# Mutating a minibinder against a Solanaceae PPR protein

The target is a PPR protein from Solanaceae.

Target sequence: MSLFNKLERKTEFIDITSYNIIINGLCKNGELDKAHAIFQKLSSMGLLPDVRTYTTMITGFCLQGLLDEAKDMLRKMEGDNCLPNNVTYNVIVQGYLRCRKLNEMVTFMNEMTGKGFSFDATTTKLLVKEISENPSILEMIPELHTEKKK

Starting binder: SNEALIEVLRQLIPFIYIAIKNFEKQIKEIEEEEEEIDEEDEEKMEELKEAIRLLRALIKVLRKRIKRLEQ

Modelled complex:
């Protein structure tokens, strides 16, 4: 087996698609710090994050309720000349819905529509579910709950 | 306050209308621009129609809630 073949196998075995899978697995296991550390090392490995890489990290932050960090990753994505797409914005909206932060979600949706994006079918189903089946989500605005039941 | 909640609900409605309009546009493009509508296209159209129905129902819920809060 030639040295050239060994280098090709090593490069093929550790590509951006493989790292996206690893990062996603770590995020779902609650090991977000490890996922983030790998993400930060990708450039030193000769790998360029793509839209899927950034969106996977954003999803990881959203799963942990770290919505400010998810938005910081969105800004990093833009600064790295990787254009967010409709999926990227919808993942963050879904994060706000799951965290029951409707006021912050509406603020973010101003940016979303200003970029020409809108709800996809997945976000629609979640929005309807969280609002129609759980009306208390509309009451999770902090200033409305300061005097509630004590 | 009720005013803060009302404002949030009011702001949500325009975003819902934008989504409905975009879904309607996608359905129209499939119906008018494709010579042959295959099974995948039919499934996509049905998904979009269901999303529209859900969003229209949500607008009614939101408007009713706003009216109650304004009383």

All structures and binding effects here are model predictions, so experiments might show something different.

## Helix 2 and the start of helix 1

In silico, L55F should sharply lower affinity for the target. The binder's Leu55, on helix 2, rests against target Thr124. Phenylalanine keeps that contact and also reaches Phe119, Leu127 and Val128, while binder Ile18 loses target Thr113. An aromatic ring looks well suited to such hydrophobic neighbors, and the contacts don't explain so large a drop. The starting design remains the template.

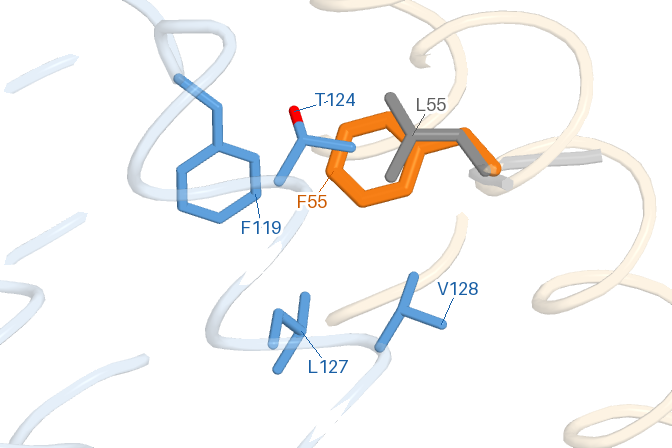
L55F beside target Phe119, Thr124, Leu127 and Val128, with the old side chain gray, the new one orange and target residues blue. In every panel, a dashed line is a polar contact in that particular model; only those that persist from model to model count as bonds in the text.

Binding-wise, the L5F variant is predicted to be essentially unchanged. Leu5, near the start of helix 1, lies against target Leu138 and Ile141, whereas the phenylalanine finds no stable partner. Since that costs so little, these particular leucine contacts seem dispensable. The template keeps Leu5.

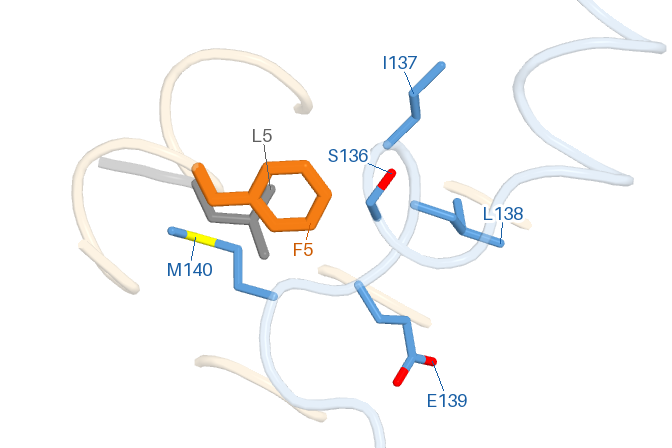
L5F near target Ser136 through Met140, with the old binder overlaid on the new pose.

As far as binding goes, A4E is expected to be about neutral. Ala4 on helix 1 touches target Glu143, and the glutamate replacing it makes no lasting contact. Like charges could repel here, but a flexible side chain at the edge of an interface can probably turn toward solvent. The mutation is not kept.

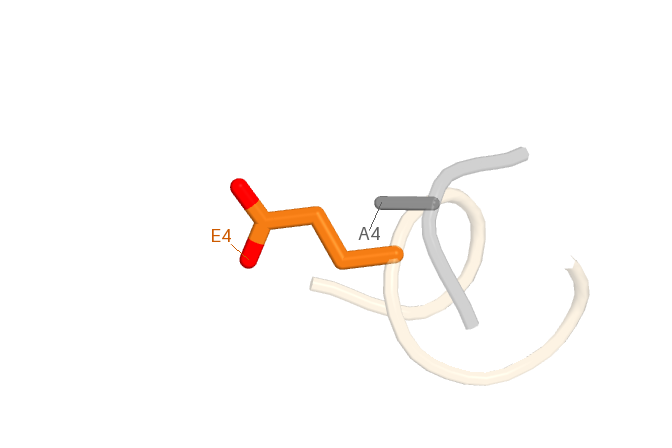
A4E with the old binder overlaid on the new pose and no target residue near enough to draw.

Set against the template, A51F underperforms in predicted binding. Ala51 on helix 2 sits against target Thr124, and the ring extends that to Ala121 and Lys125. Over on helix 1, however, binder Phe15 loses target Phe119, and binder Phe23 loses both Phe119 and Asp120. The extra bulk may act as a wedge, gaining local contact at the expense of the other helix. Ala51 stays.

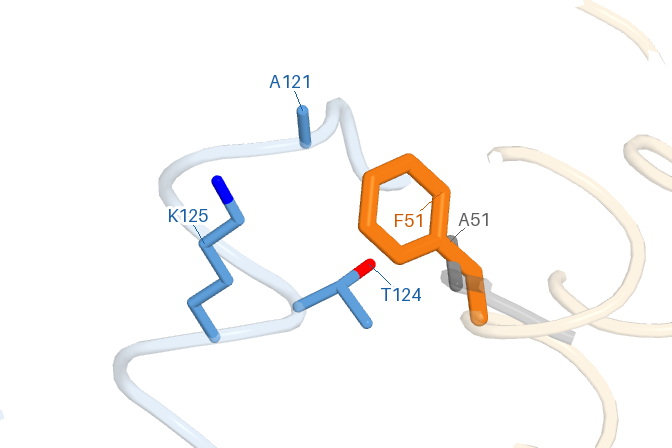
A51F with target Ala121, Thr124 and Lys125.

Under L5F+V8T+Q11E+D41E, the modelled interaction is largely unaffected. On helix 1, Phe5 keeps target Leu138 and trades Ile141 for Leu144. Threonine, similar in shape to Val8, keeps Leu102, swaps Ile141 for Val106 and hydrogen bonds to Asn103, which valine only leans on. Glu11 touches Val106 just as Gln11 does, and position 41 on helix 2 stays clear of the target. The set is tolerated, though small gains and losses could be cancelling, and it is not adopted.

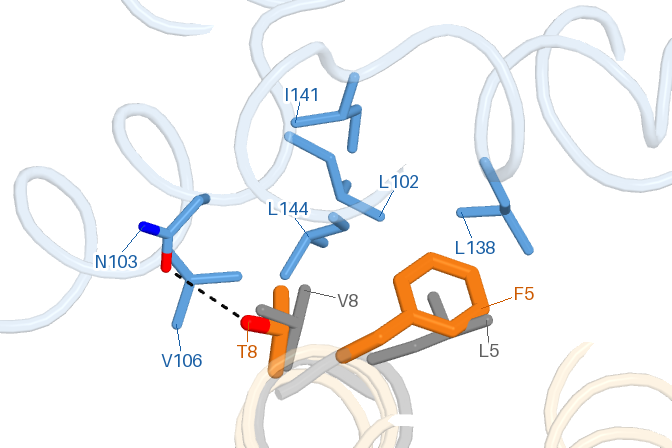
V8T and L5F with target Leu102, Asn103, Val106, Leu138, Ile141 and Leu144.

## The binding faces of both helices

In silico, F15N+E47Q+A51N+L58D should weaken binding severely. In the template, Phe15 on helix 1 covers target Met109, Asn110, Thr113 and Phe119. Along helix 2, Glu47 meets Ala121, Ala51 meets Thr124, and Leu58 nestles among Leu127, Val128 and Ile131. The variant has no reliable bound structure from which to read new contacts. Replacing large hydrophobic residues with an amide and a charge is a likely cause, but no single mutation can be blamed. The template stands.

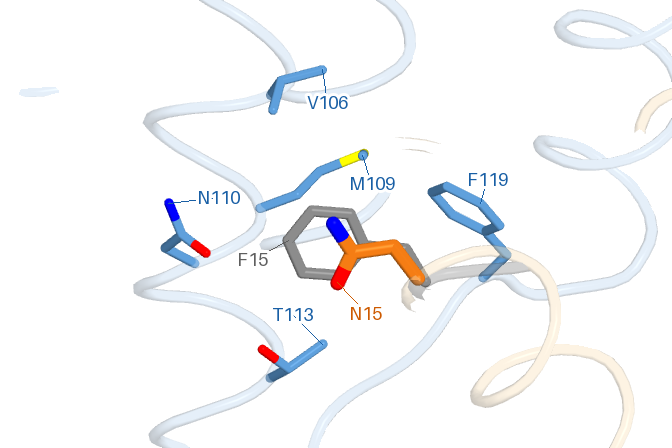
F15N near target Val106, Met109, Asn110, Thr113 and Phe119, with the variant overlaid on the earlier design's pose.

For L5E+V8I+E34S+L55F, predicted binding is badly impaired, and the placement on the target is again uncertain. The set puts a charge where Leu5 meets target Leu138 and Ile141, and enlarges Val8 beside Leu102, Asn103 and Ile141. Glu34 is a loop residue with no regular target contact. L55F alone already gives a large drop on this template, so the result says little about the other mutations. None is kept.

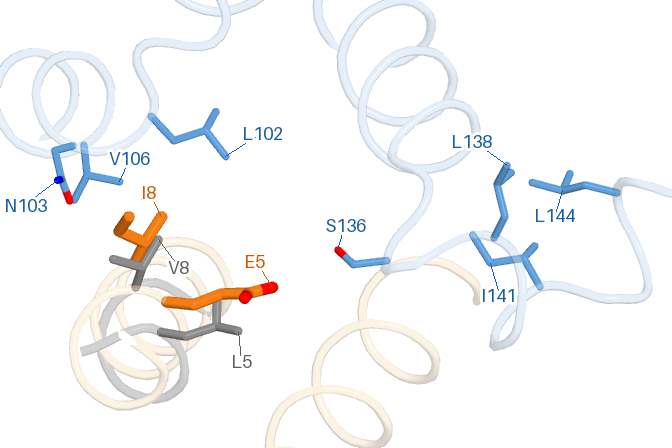
V8I and L5E with target Leu102, Asn103, Val106, Leu138, Ile141 and Leu144.

## The middle of helix 1

As far as binding goes, P14G is predicted to be beneficial. Neither proline nor glycine holds a contact with the target from this spot in helix 1, but the neighbors rearrange. Binder Val8 and Phe15 gain target Val106, and Leu12 moves from Val106 to Phe119. Meanwhile, Phe15 lets go of Phe119 and Ile18 of Thr113.

Proline lacks the backbone NH needed for a helical hydrogen bond. Glycine restores it and adds flexibility, which may let this helix settle better against the target. The P14G variant becomes the template.

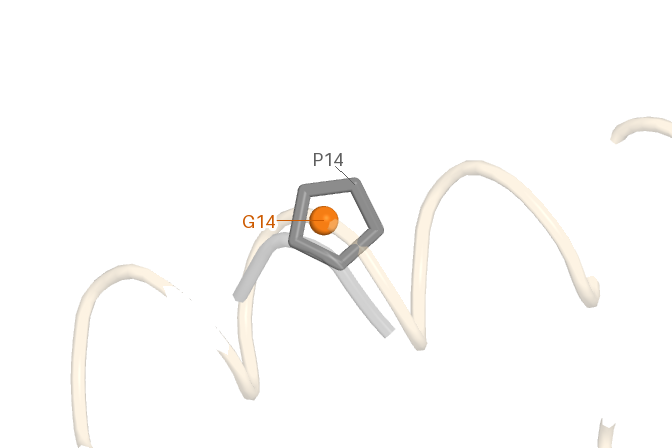
P14G, with no target residue near enough to draw.

Compared with this new template, Q11W+L54S+L62W+R68Q falls far behind in predicted binding and yields no trustworthy docked arrangement. In the template, Gln11 touches target Val106 and hydrogen bonds to Asn110. On helix 2, Leu54 meets Val128, Leu62 meets Leu138, and Arg68 has no steady partner. The tryptophans may crowd their sites, and serine removes hydrophobic surface, but these effects cannot be separated. The set is dropped.

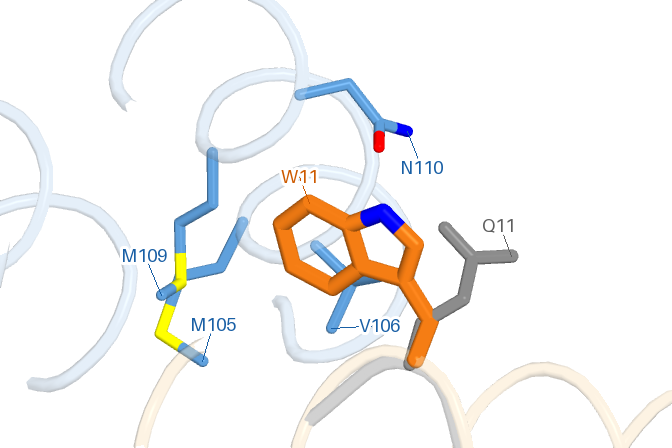
Q11W near target Met105, Val106, Met109 and Asn110, with the variant overlaid on the earlier design's pose.

Under L5P+F15W+E47A+R68E, interaction with the target is expected to be strongly disfavored. Pro5 keeps target Ile141 but loses Leu138. Trp15 holds Met109, Asn110 and Thr113 but gives up Val106. Ala47 loses both the Ala121 contact and the salt bridge that Glu47 makes with Lys125, while position 68 still contacts nothing consistently.

Elsewhere, binder Ile16 gains target Leu127, but Val8 loses Leu102, Phe23 loses Phe119, and the Gln11 hydrogen bond to Asn110 disappears. The damage is spread along the interface and may have several causes. The template is unchanged.

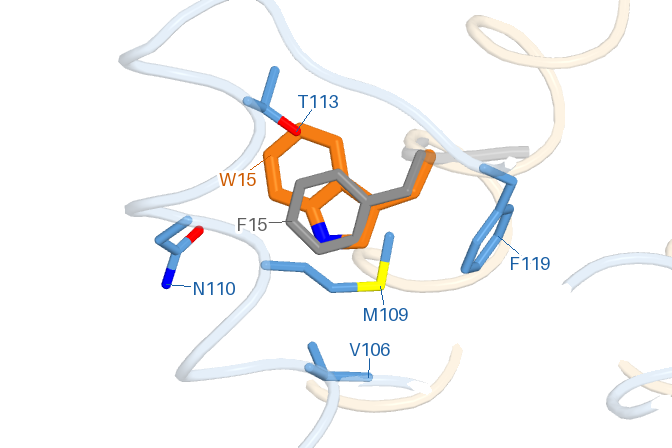
F15W with target Val106, Met109, Asn110, Thr113 and Phe119.

In silico, L12W should lower affinity. Leu12 on helix 1 touches target Phe119, while tryptophan spreads over Met105, Val106, Met109 and Leu127 instead. Binder Phe15 regains Phe119 and Ile18 regains Thr113, but Val8 comes away from Leu102 and Val106. The indole suits the hydrophobic surroundings chemically, yet its size may lift the preceding turn of helix off the target. Leu12 stays.

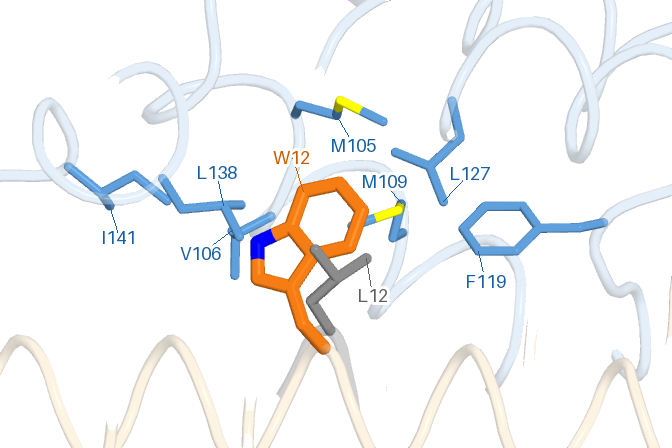
L12W with target Met105, Val106, Met109, Phe119, Leu127, Leu138 and Ile141.

## The N-terminal region and its neighbors

Binding-wise, L5F on the Gly14 template is predicted to change little. This time the ring does engage, exchanging leucine's contacts with target Leu138 and Ile141 for Leu102, Leu138 and Glu139. Phenylalanine is thus about neutral whether it settles on the target or not, suggesting that position 5 has room to spare. The template again keeps leucine.

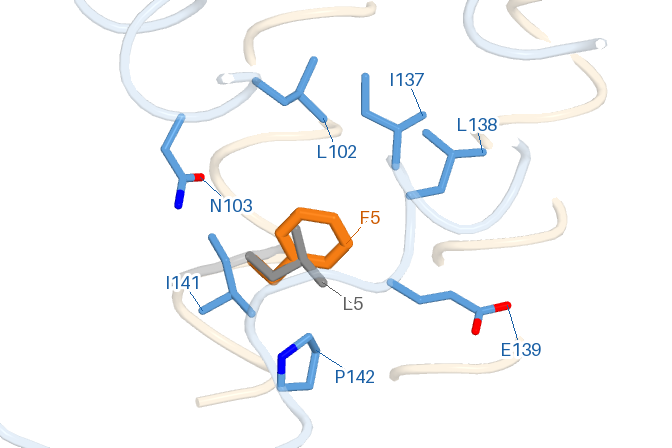
L5F with target Leu102, Asn103, Ile137, Leu138, Glu139, Ile141 and Pro142.

As far as binding goes, N2L+V8Y+Q11N+A19I is computed to be highly detrimental. All of these lie on helix 1. In the template, Asn2 only grazes target Ile141 and Leu144, Val8 fits against Leu102 and Val106, Gln11 bonds to Asn110, and Ala19 lies against Phe119. No dependable complex emerges for the variant. Tyrosine and isoleucine could be too large for their sites, and asparagine too short to reach Asn110, though none is tested alone. The set is discarded.

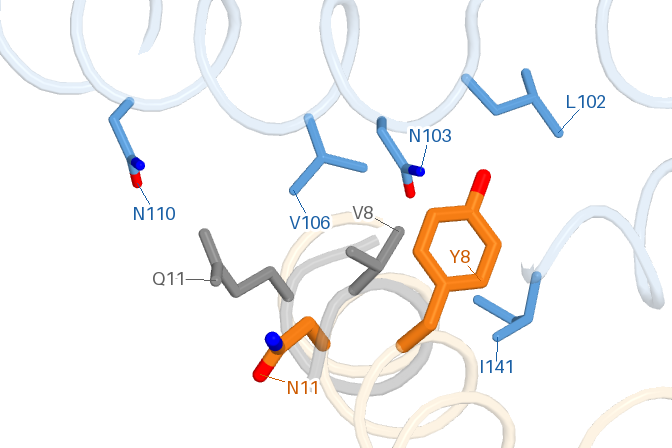
V8Y and Q11N with target Leu102, Asn103, Val106, Asn110 and Ile141.

Next to the template, S1W+Q11L+L12I+L58F ranks far lower in predicted binding, and the binder shifts on the target. Terminal Ser1 brushes target Ile141, while Trp1 finds no lasting partner. Leu11 moves from Val106 to Met109 and cannot form glutamine's hydrogen bond to Asn110. Ile12 leaves Phe119 and only skims Met109, Leu127 and Ile131. On helix 2, Phe58 keeps Ile131 but trades Leu127 for Val128.

Binder Phe15 slides from Val106 and Asn110 toward Met112 and Phe119, Ile16 gains Leu127, and Val8 loses Leu102. Every replacement is hydrophobic, so shape and polar pairing appear to matter as well as greasiness. Nothing is carried forward.

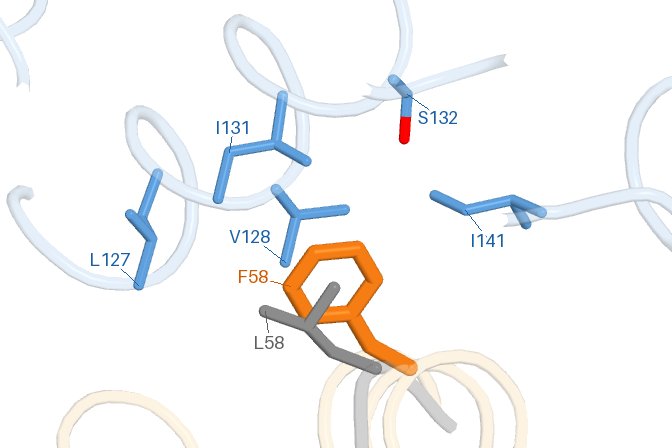
L58F with target Leu127, Val128, Ile131, Ser132 and Ile141.

## Helix 2 along target Ala121 to Val128

Under L5F+K44R+L55F+K60P, the modelled interaction is favored. Phe5 keeps target Leu138 and exchanges Ile141 for Leu102. On helix 2, Arg44 just reaches Ala121, where lysine has no stable contact, and position 60 stays off the target as either residue. Phe55 again extends leucine's Thr124 contact to Phe119, Leu127 and Val128. Binder Phe15 also recovers Phe119, and Leu54 adds Lys125.

Phe55 touches the same residues as in the heavily penalized single mutant, so its contacts cannot explain the difference. Gly14 or the accompanying mutations may help accommodate the ring, perhaps through Pro60 bending helix 2, but no variant isolates the cause. The whole set enters the template.

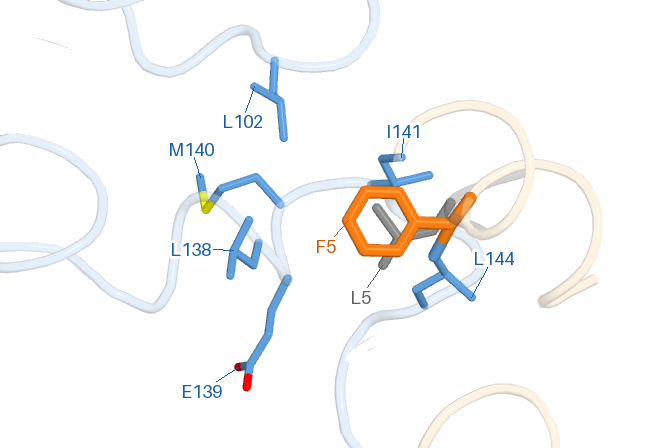
L5F with target Leu102, Leu138, Glu139, Met140, Ile141 and Leu144.

In silico, L54N should reduce affinity steeply. Leu54 on helix 2 lies across target Lys125 and Val128, and asparagine retains only Val128. Leucine can cover both the valine and the hydrocarbon stem of the lysine. A polar amide probably matches that surface poorly, and it is also less favorable in a helix. This agrees with the earlier set containing L54S, and Leu54 stays.

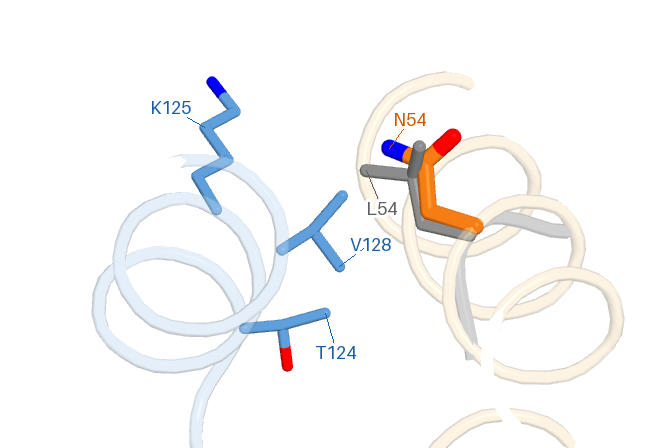
L54N with target Thr124, Lys125 and Val128.

## The interface as a whole

The best design carries L5F+P14G+K44R+L55F+K60P. It has a confidently modelled interface and is predicted to bind better than the starting design.

Final binder: SNEAFIEVLRQLIGFIYIAIKNFEKQIKEIEEEEEEIDEEDEERMEELKEAIRLFRALIPVLRKRIKRLEQ

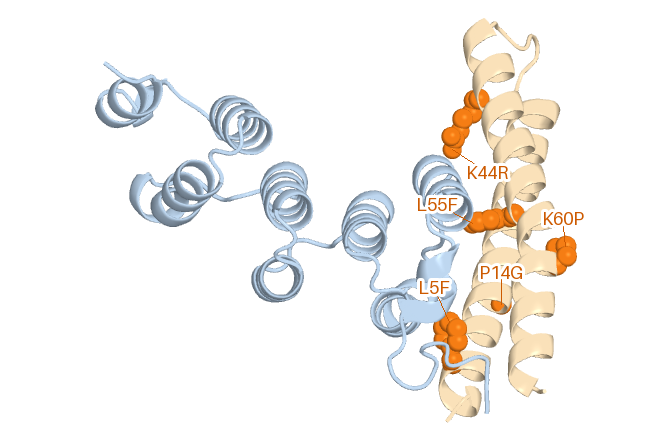
The final complex, with the target pale blue, the binder pale orange and side chains that differ from the start as orange spheres.

The predictions favor a closely fitted hydrophobic face across both binder helices. On helix 1, Phe15 spans target Val106, Met109, Asn110, Thr113 and Phe119, and Leu12, Ala19 and Phe23 also gather around Phe119. Position 8 suits a compact residue such as valine or threonine, position 5 accepts leucine or phenylalanine, and glycine is preferred to proline at 14.

On helix 2, the models favor a small residue at 51 against target Thr124 and leucine at 54 over Lys125 and Val128. Leu58 covers Leu127 and Ile131, and Leu62 meets Leu138. Phenylalanine at 55 is favored only in company with the other retained mutations.

The polar links in the best design join binder Gln11 to target Asn110, Asn22 to Ser118, and Glu47 to Lys125, although their individual worth is untested. The predictions argue most clearly against large aromatics at 12 and 51 and a polar residue at 54. With less certainty, they also disfavor polar replacements at 15 and 58. A bigger side chain that touches more of the target is best avoided if it pulls other binder residues away.